# Antibody variants against a YlxR domain-containing protein

An arginine in a target loop lies where the antibody's heavy and light chains meet, touching both. The target is a YlxR domain-containing protein from Actinomycetes, and the binder is an antibody Fv. All structures here are computed, and every binding effect is a prediction drawn from them rather than a measurement.

Target sequence: MGHDAERTGPERTCVGCRKAAPRAQLLRLVREETLPGAAPRIRYDPSRSAPGRGAWIHADAQCLDLAITRGGLARSFRGAVDTGLLVGDLEELAPTTSWKR

Starting design: VH: QVQLVQSGAEVKKPGASVKVSCKGSGYIFKNDWMHWVRQAPGQRLEWIGEIDPVDRDTKYNQKFKGRVTLTVDISASTAYMELSSLRSEDTAVYYCARESPDGEFDIWGQGTLVTVSS VL: DVVMTQSPLSLPVTPGEPASISCRSSQSLVVTKGVNLLNWYLQKPGQSPQLLIYGASNRFSGVPDRFSGSGSGTDFTLKISRVEAEDVGVYYCMQHLYNPLTFGQGTKVEIK

Folding the sequences together gives this model.
């Protein structure tokens, strides 16, 4: 059992595994506006404060797979999304994680 | 072992409101989104909306926006759907259903018949 | 709204014979290569819907292997390789990519 701060701090649902976790343990993803008719692009938000609606994800390869390749982001945003830059964003900008093979 | 159990049938007059409950057991309630779906007699299933129990984020079918409110009580592992300004066209069986991470709507409640008649 | 169109709407079958149900979506349901947000359900008489297939082709746990789903984009098919008496009911496809989530009209499968 975690200590009270972790259990009572603001929680978010991971867009991959759908499990609740403290927001501090998750990476933030945001919609980037695109041309009309194009699917919105999903980008990593390292500041955690970029404007607009975000999604949250564990820094974990299984959660990333659920979010990107198994449709978790599209389900969360209820529409097609462009994740073409997201893996690169995370590899370049996120803290050391289990993303890599 | 995972179950969703809904409150009992209701009879309402036009203009009234109804609040249907859906209690989850056998899983961690806040881990899955909750959906509400209805089925009028002889009709297809119709999605009403969804709620994330963690942050109470909701999405509604625009057809019902303004008349429907989805809420949760995490400590009771219970979701609620309230539909106001009832009309006879709202007569239906109302279901709750959970959504797993894989997009499986795998567990549905038994349904709650709501009858709206004058 | 994304319109889901099923065919046929009524399907009388002889036990032991195959059945096939078509579902067409007015918009593509592809979210990435090989992933389509389309589910199939069976609603037996007097019961709530039960999940058969998710992601267009993934058989849900406990569903007999006589049920299979296929298709991508806008055209999807549910097949029952050998219909049994317990398979009677109304079959629905559902898309869950776009708000509102929408269901097909239903295909009533019954023994003739």
């Amino acid at each position: 059992m975690g200590h009270d701060a972790e259990r009572t701090g603001p929680e978010r649902t991971c867009v991959g595994c759908r499990k609740a976790a403290p927001r501090a343990q998750l990476l933030r993803l945001v919609r980037e506006e695109t041309l009309p008719g194009a699917a919105p692009r999903i980008r990593y938000d390292p500041s955690r404060s970029a404007p607009g609606r975000g999604a949250w994800i564990h820094a974990d390869a299984q959660c990333l797979d659920l979010a990107i390749t198994r449709g978790g982001l599209a389900r969360s945003f209820r529409g097609a999304v462009d994740t073409g830059l997201l893996v690169g964003d995370l590899e370049e900008l996120a803290p050391t994680t289990s993303w890599k093979r | 072992q995972v179950q969703l159990v809904q409150s009992g049938a209701e009879v309402k007059k036009p203009g009234a409101s109804v609040k249907v409950s859906c209690k989850g057991s056998g899983y961690i309630f806040k881990n899955d989104w909750m959906h509400w779906v209805r089925q009028a007699p002889g009709q297809r299933l119709e999605w009403i909306g969804e709620i994330d129990p963690v942050d109470r984020d909701t999405k509604y079918n625009q057809k019902f926006k303004g008349r429907v409110t989805l809420t949760v009580d995490i400590s009771a592992s219970t979701a609620y759907m309230e539909l106001s300004s009832l009309r006879s066209e709202d007569t239906a069986v109302y279901y709750c259903a959970r959504e797993s991470p894989d997009g499986e709507f795998d567990i549905w409640g038994q349904g709650t018949l709501v009858t709206v008649s004058s | 709204d994304v319109v889901m169109t099923q065919s046929p709407l009524s399907l009388p079958v002889t036990p032991g014979e195959p059945a096939s149900i078509s579902c067409r979506s007015s918009q593509s349901l592809v979210v990435t290569k090989g992933v389509n947000l389309l589910n199939w359900y069976l609603q037996k008489p007097g019961q709530s819907p039960q999940l058969l297939i998710y992601g267009a082709s993934n058989r849900f746990s406990g569903v007999p292997d006589r049920f299979s789903g296929s298709g991508s984009g806008t055209d999807f098919t549910l097949k029952i390789s050998r219909v049994e008496a317990e398979d009677v009911g109304v079959y629905y496809c559902m898309q869950h990519l776009y708000n509102p989530l929408t269901f097909g009209q239903g295909t009533k499968v019954e023994i003739k």

Binder residues carry H: for the heavy chain or L: for the light chain and are numbered sequentially along each. Target residues, such as that arginine, R78, have no prefix. Each variant is built on the running best, initially the starting design.

## CDR-H3 and the light chain beside R78

The first variant combines H:P101V and L:L101P. H:P101 rests against R18 and hydrogen-bonds through its backbone to R75, while L:L101 lies against R78. For this variant, predicted affinity falls sharply. No reliable pose emerges, so contacts cannot explain the loss, although a new proline could distort CDR-L3.

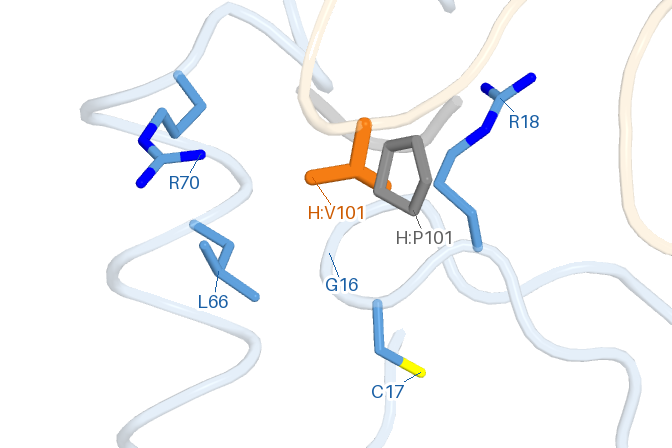
H:P101V is shown with G16, C17, R18, L66 and R70, with the old side chain gray, the new one orange and target residues blue. Dashes in these pictures mark polar contacts in a single prediction; a bond that most other predictions lack is treated as absent in the text.

H:D102E lengthens the acid that forms a salt bridge with R70. Following this substitution, predicted binding is essentially unaltered, and the starting design stays. Glutamate keeps the bridge, suggesting that either length can reach this flexible arginine.

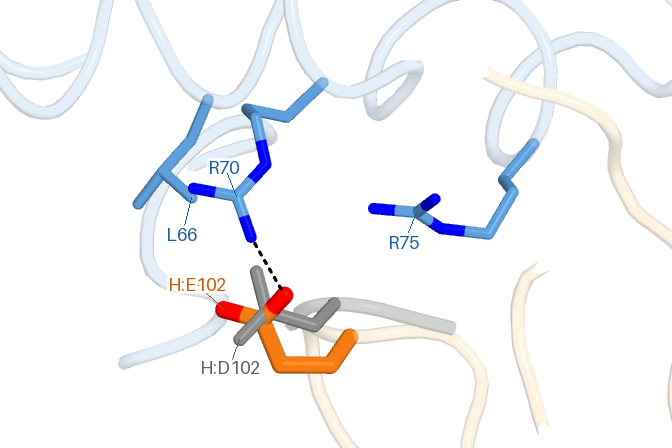
H:D102E is shown with target residues L66, R70 and R75.

## CDR-H1, CDR-H2 and CDR-L1

H:W33K replaces a CDR-H1 tryptophan lying against R18 and S76. Modelled with the target, the variant is seemingly a stronger binder and becomes the running best. The lysine touches R18 but brings positive charge close to R18 and R78. A new salt bridge from H:D55 to R53 may compensate, though the local contacts do not explain the gain.

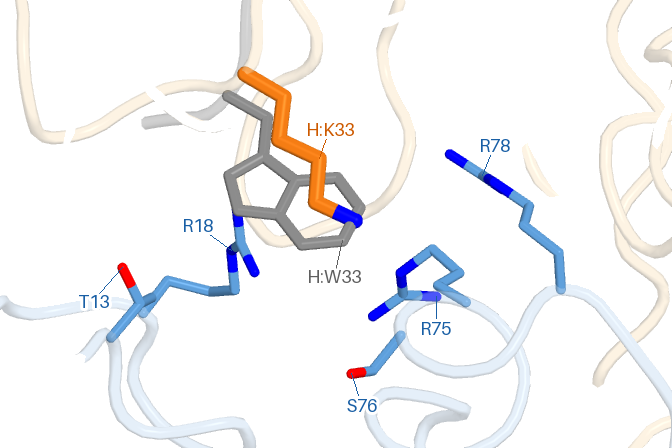
H:W33K is shown with target residues T13, R18, R75, S76 and R78.

Next, H:K33W removes that lysine from beside the arginines, H:D52I replaces an aspartate hydrogen-bonded to T13, and L:T32E replaces a threonine grazing I68 and T69. Predicted affinity rises, and all three are carried forward. H:W33 contacts R18, R75 and S76, H:I52 rests on T13, and H:D55 trades its R53 bridge for hydrogen bonds to T13. L:E32 hydrogen-bonds to the side chain and backbone of T83 despite the nearby negative charge of D82. These bonds may help, but no substitution can be credited alone.

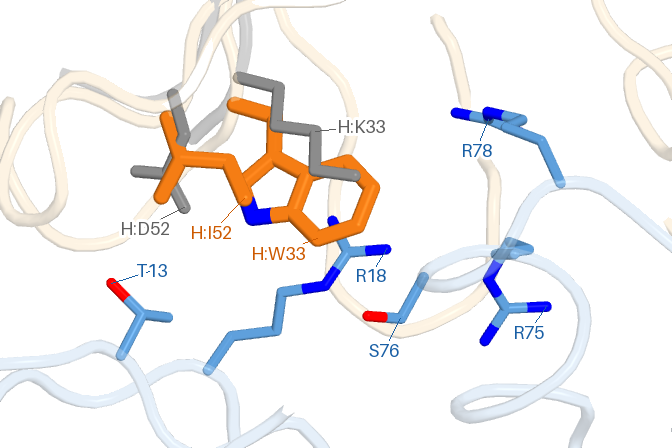
H:K33W and H:D52I are shown with target residues T13, R18, R75, S76 and R78.

## Contacts around R70, T13 and R18

H:D102N neutralizes the partner of R70, L:L37I alters a leucine touching R75, and L:N99D replaces an asparagine that only brushes R78. Following these substitutions, predicted binding is greatly reduced, and none is kept. L:D99 gains a salt bridge to R78 and L:I37 still meets R75, but H:N102 scarcely reaches R70, and H:W33 loses contact with R75 and S76. The missing R70 charge pair is one plausible cost.

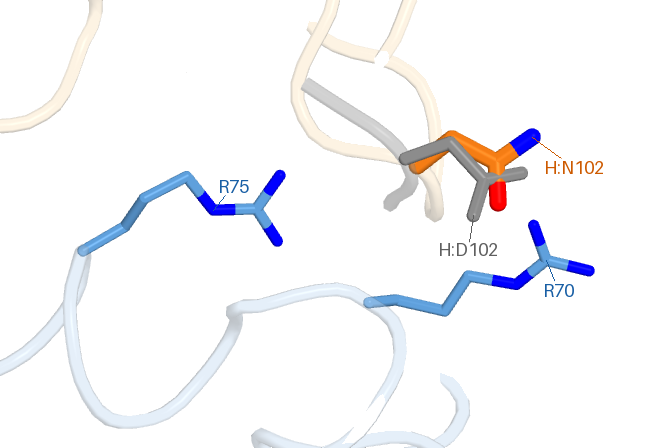
H:D102N is shown with target residues R70 and R75.

H:D55Y replaces the CDR-H2 aspartate bonded to the backbone and side chain of T13. The modelled variant appears to bind more weakly and is set aside. Tyrosine leans on R12 and keeps only the bond to the T13 backbone, while H:D57 loses its salt bridge to R53. A small polar residue probably fits this strand better than a bulky ring.

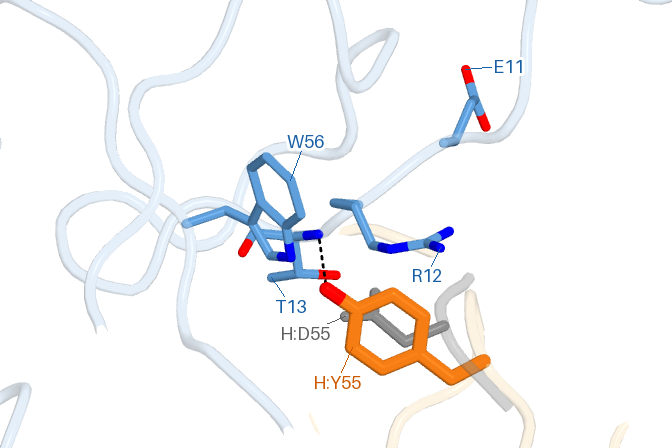
H:D55Y is shown with target residues E11, R12, T13 and W56.

H:S100T and H:P101I change neighbours in CDR-H3. The serine backbone bonds to R18, while the proline touches C17 and R18 and its backbone bonds to R75. For this pair, predicted affinity rises, giving a new running best. Those contacts all persist, H:D102 now also lies against R70, and L:K33 reaches I68. The branched side chains may seat the loop better, though their effects cannot be separated.

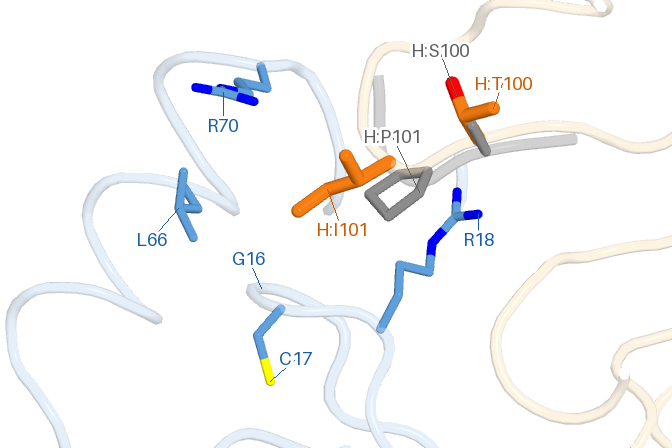
H:P101I and H:S100T are shown with target residues G16, C17, R18, L66 and R70.

## The arginine cluster and adjoining strands

H:E99R reverses the charge of a glutamate bridging R18, R75 and R78, while L:E32T replaces the glutamate bonded to T83. Following these substitutions, computed binding is much reduced, and both glutamates stay. The complex has no dependable pose, but repulsion from placing an arginine among arginines is a likely contributor.

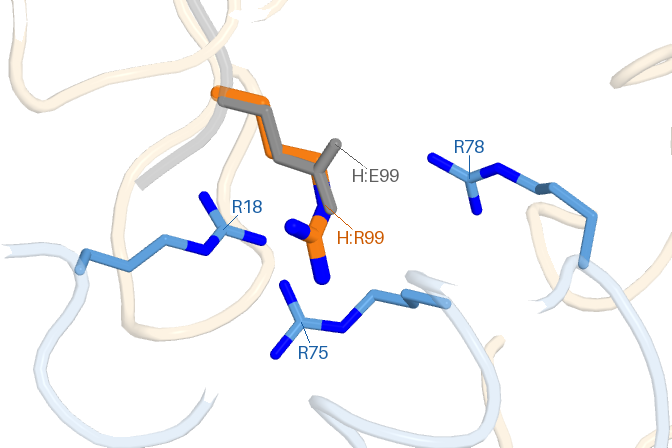
H:E99R, laid onto the earlier design's pose, is shown with target residues R18, R75 and R78.

H:V54I enlarges a valine nestled against E11, R12 and A20, and L:N99Q lengthens an asparagine now resting on R78. In the model, this variant seems a far weaker binder and is dropped. H:I54 touches T13 instead of E11, H:D55 loses its bond to the T13 side chain, and L:Q99 only skims R78. Both positions may be sensitive to size, but these modest shifts do not fully explain the loss.

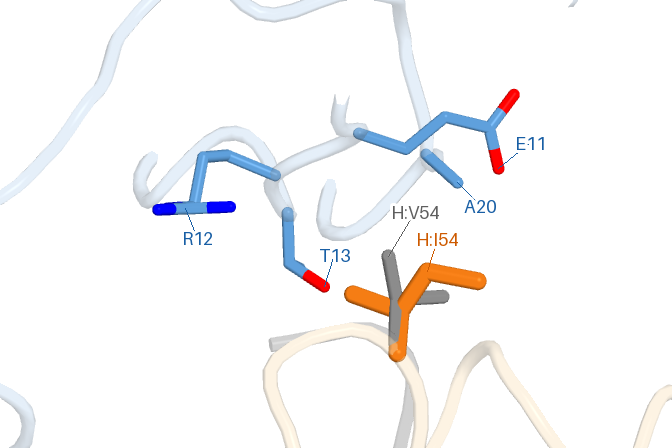
H:V54I is shown with target residues E11, R12, T13 and A20.

H:W33D removes the ring lying against R18, R75 and S76, H:D55A trims the aspartate contacting R12 and T13, and H:D57E extends the acid paired with R53. Predicted affinity falls steeply, leaving the running best unchanged. H:E57 keeps its bridge, but H:A55 cannot reproduce the T13 bonds. H:D33 pairs with R18 while H:E99 and H:T100 lose their bonds to it, so the added acid may merely draw R18 away from CDR-H3.

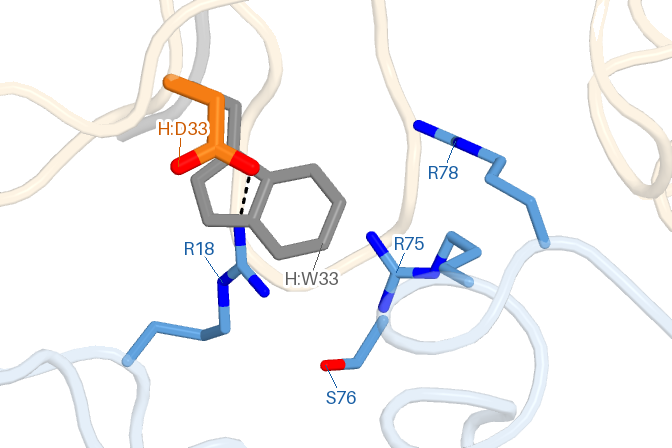
H:W33D is shown with target residues R18, R75, S76 and R78.

H:E99Y replaces the glutamate amid the arginines, H:T100A a threonine whose backbone bonds to R18, and L:Y98W a tyrosine resting on G79. Following these substitutions, expected binding is strongly reduced, and none is retained. L:W98 extends to A80, but H:Y99 merely lies against R18, H:A100 makes little contact, and H:E50 loses its salt bridge to R78. Extra aromatic surface probably cannot replace the lost charge pairing.

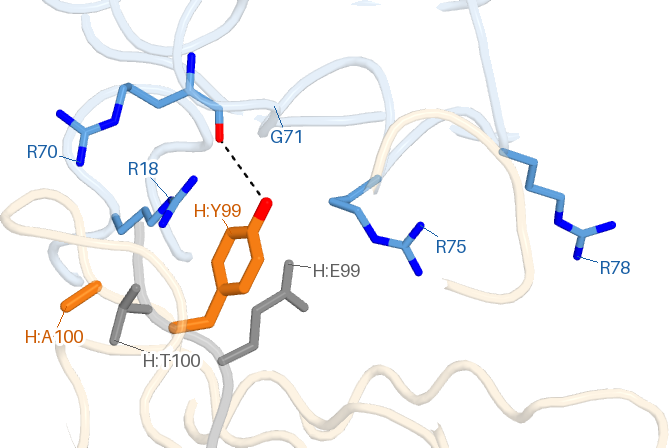
H:E99Y and H:T100A are shown with target residues R18, R70, G71, R75 and R78.

## The segment from A74 to A80 and its neighbours

H:K59Y and L:N99W put aromatic rings at positions touching R78. The lysine also bonds to the S76 backbone and sits near the like-charged R53. The modelled variant is seemingly a weaker binder and is not kept. L:W99 still meets R78, but H:Y59 only grazes R53, and the bridge from H:D57 to R53 disappears. Losing this bridge and the S76 bond may outweigh any relief of repulsion.

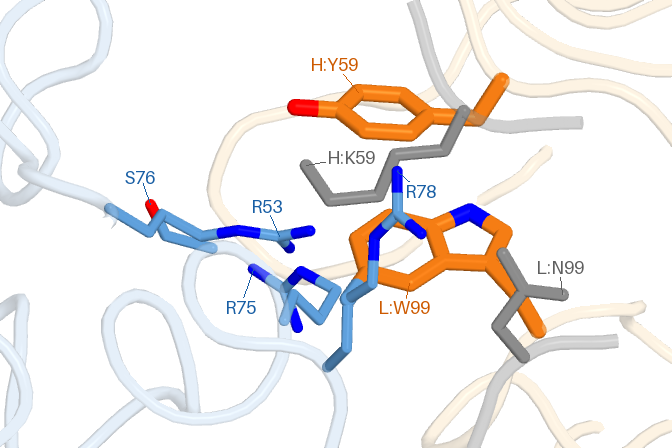
L:N99W and H:K59Y are shown with target residues R53, R75, S76 and R78.

H:I101L and L:L97I exchange isomeric side chains. H:I101 touches C17 and R18, while L:L97 touches A74 and G79 and pairs backbones with G79. Predicted affinity stays about level, so the running best stands. H:L101 additionally reaches R70, L:I97 leaves A74 and shifts its backbone bond to R78, and H:E99 loses its R18 bridge. Gains and losses may roughly cancel.

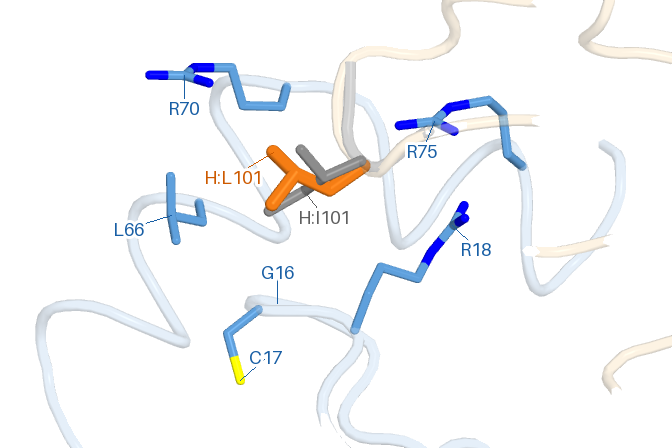
H:I101L is shown with target residues G16, C17, R18, L66, R70 and R75.

H:D32Y changes a residue with no steady target contact, and L:H96I replaces a histidine whose backbone bonds to R78. Following this pair, predicted binding is enhanced, and both are carried forward. L:I96 keeps that bond and lies against R75, while H:I101 reaches L66. Better nonpolar packing is a plausible cause, though H:Y32, still without steady contact, could act indirectly.

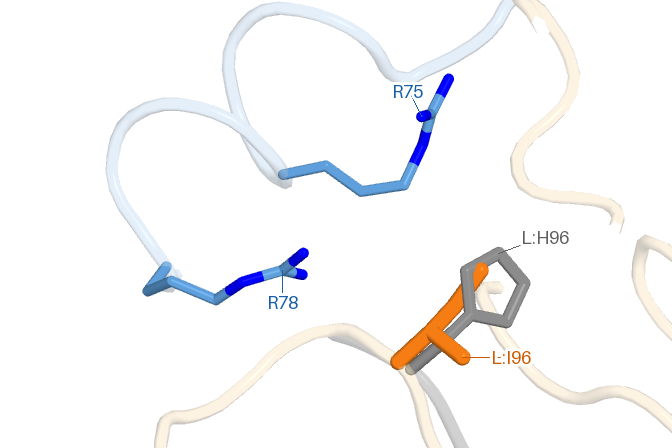
L:H96I is shown with target residues R75 and R78.

H:I101D puts an acid where isoleucine meets C17, R18 and L66, H:D102E lengthens the partner of R70, and L:L97Y enlarges the leucine on A74 and G79. Modelled in complex, this variant appears a much weaker binder and is discarded. H:D101 loses L66, H:E102 keeps its bridge, and L:Y97 reaches A80 as L:V31 loses A74 and A80. Since H:D102E alone is roughly neutral in the starting design, the likelier causes are charge in a partly nonpolar patch or crowding by tyrosine.

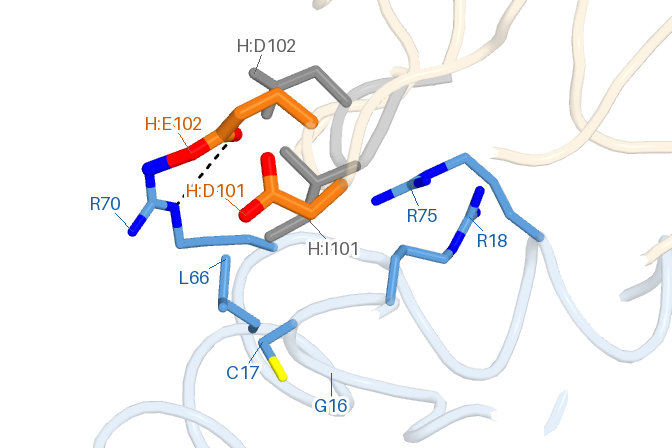
H:I101D and H:D102E are shown with target residues G16, C17, R18, L66, R70 and R75.

## The whole interface

The overall best design carries H:D32Y, H:D52I, H:S100T, H:P101I, L:T32E and L:H96I, and is predicted to bind far better than the start.

Final design: VH: QVQLVQSGAEVKKPGASVKVSCKGSGYIFKNYWMHWVRQAPGQRLEWIGEIIPVDRDTKYNQKFKGRVTLTVDISASTAYMELSSLRSEDTAVYYCARETIDGEFDIWGQGTLVTVSS VL: DVVMTQSPLSLPVTPGEPASISCRSSQSLVVEKGVNLLNWYLQKPGQSPQLLIYGASNRFSGVPDRFSGSGSGTDFTLKISRVEAEDVGVYYCMQILYNPLTFGQGTKVEIK

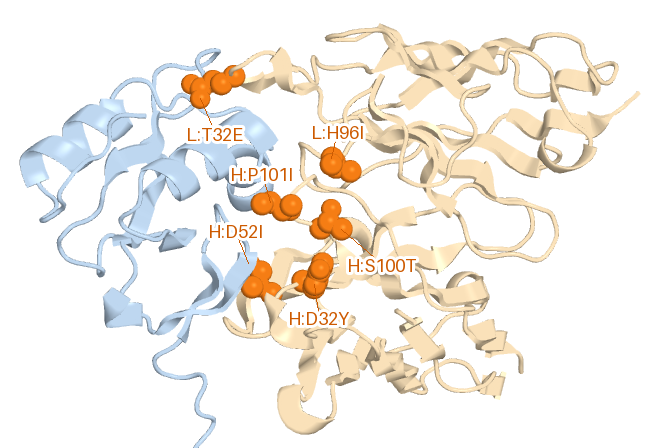
The final complex is shown with the target pale blue, the binder pale orange and side chains that differ from the start as orange spheres.

The predictions favor well-placed acids facing this arginine-rich surface: H:E99 amid R18, R75 and R78, H:E50 at R78, H:D57 at R53, and aspartate or glutamate at H:102 for R70. They also favor H:D55 hydrogen-bonding to T13.

Evidence from combined substitutions is less certain, but points to aliphatic side chains at H:52, H:101, L:96 and L:97, a compact valine at H:54, and hydrogen bonds from L:E32 to T83 and H:K59 to S76. The design retains H:W33, although lysine is preferred there in the starting background.

The predictions disfavor a bulky ring at H:55, along with combinations that remove the acid at H:99 or H:102, replace L:N99, or put proline at L:101. Negative charge alone is not enough: variants adding aspartate at H:33, H:101 or L:99, each alongside other substitutions, are all predicted to bind far worse.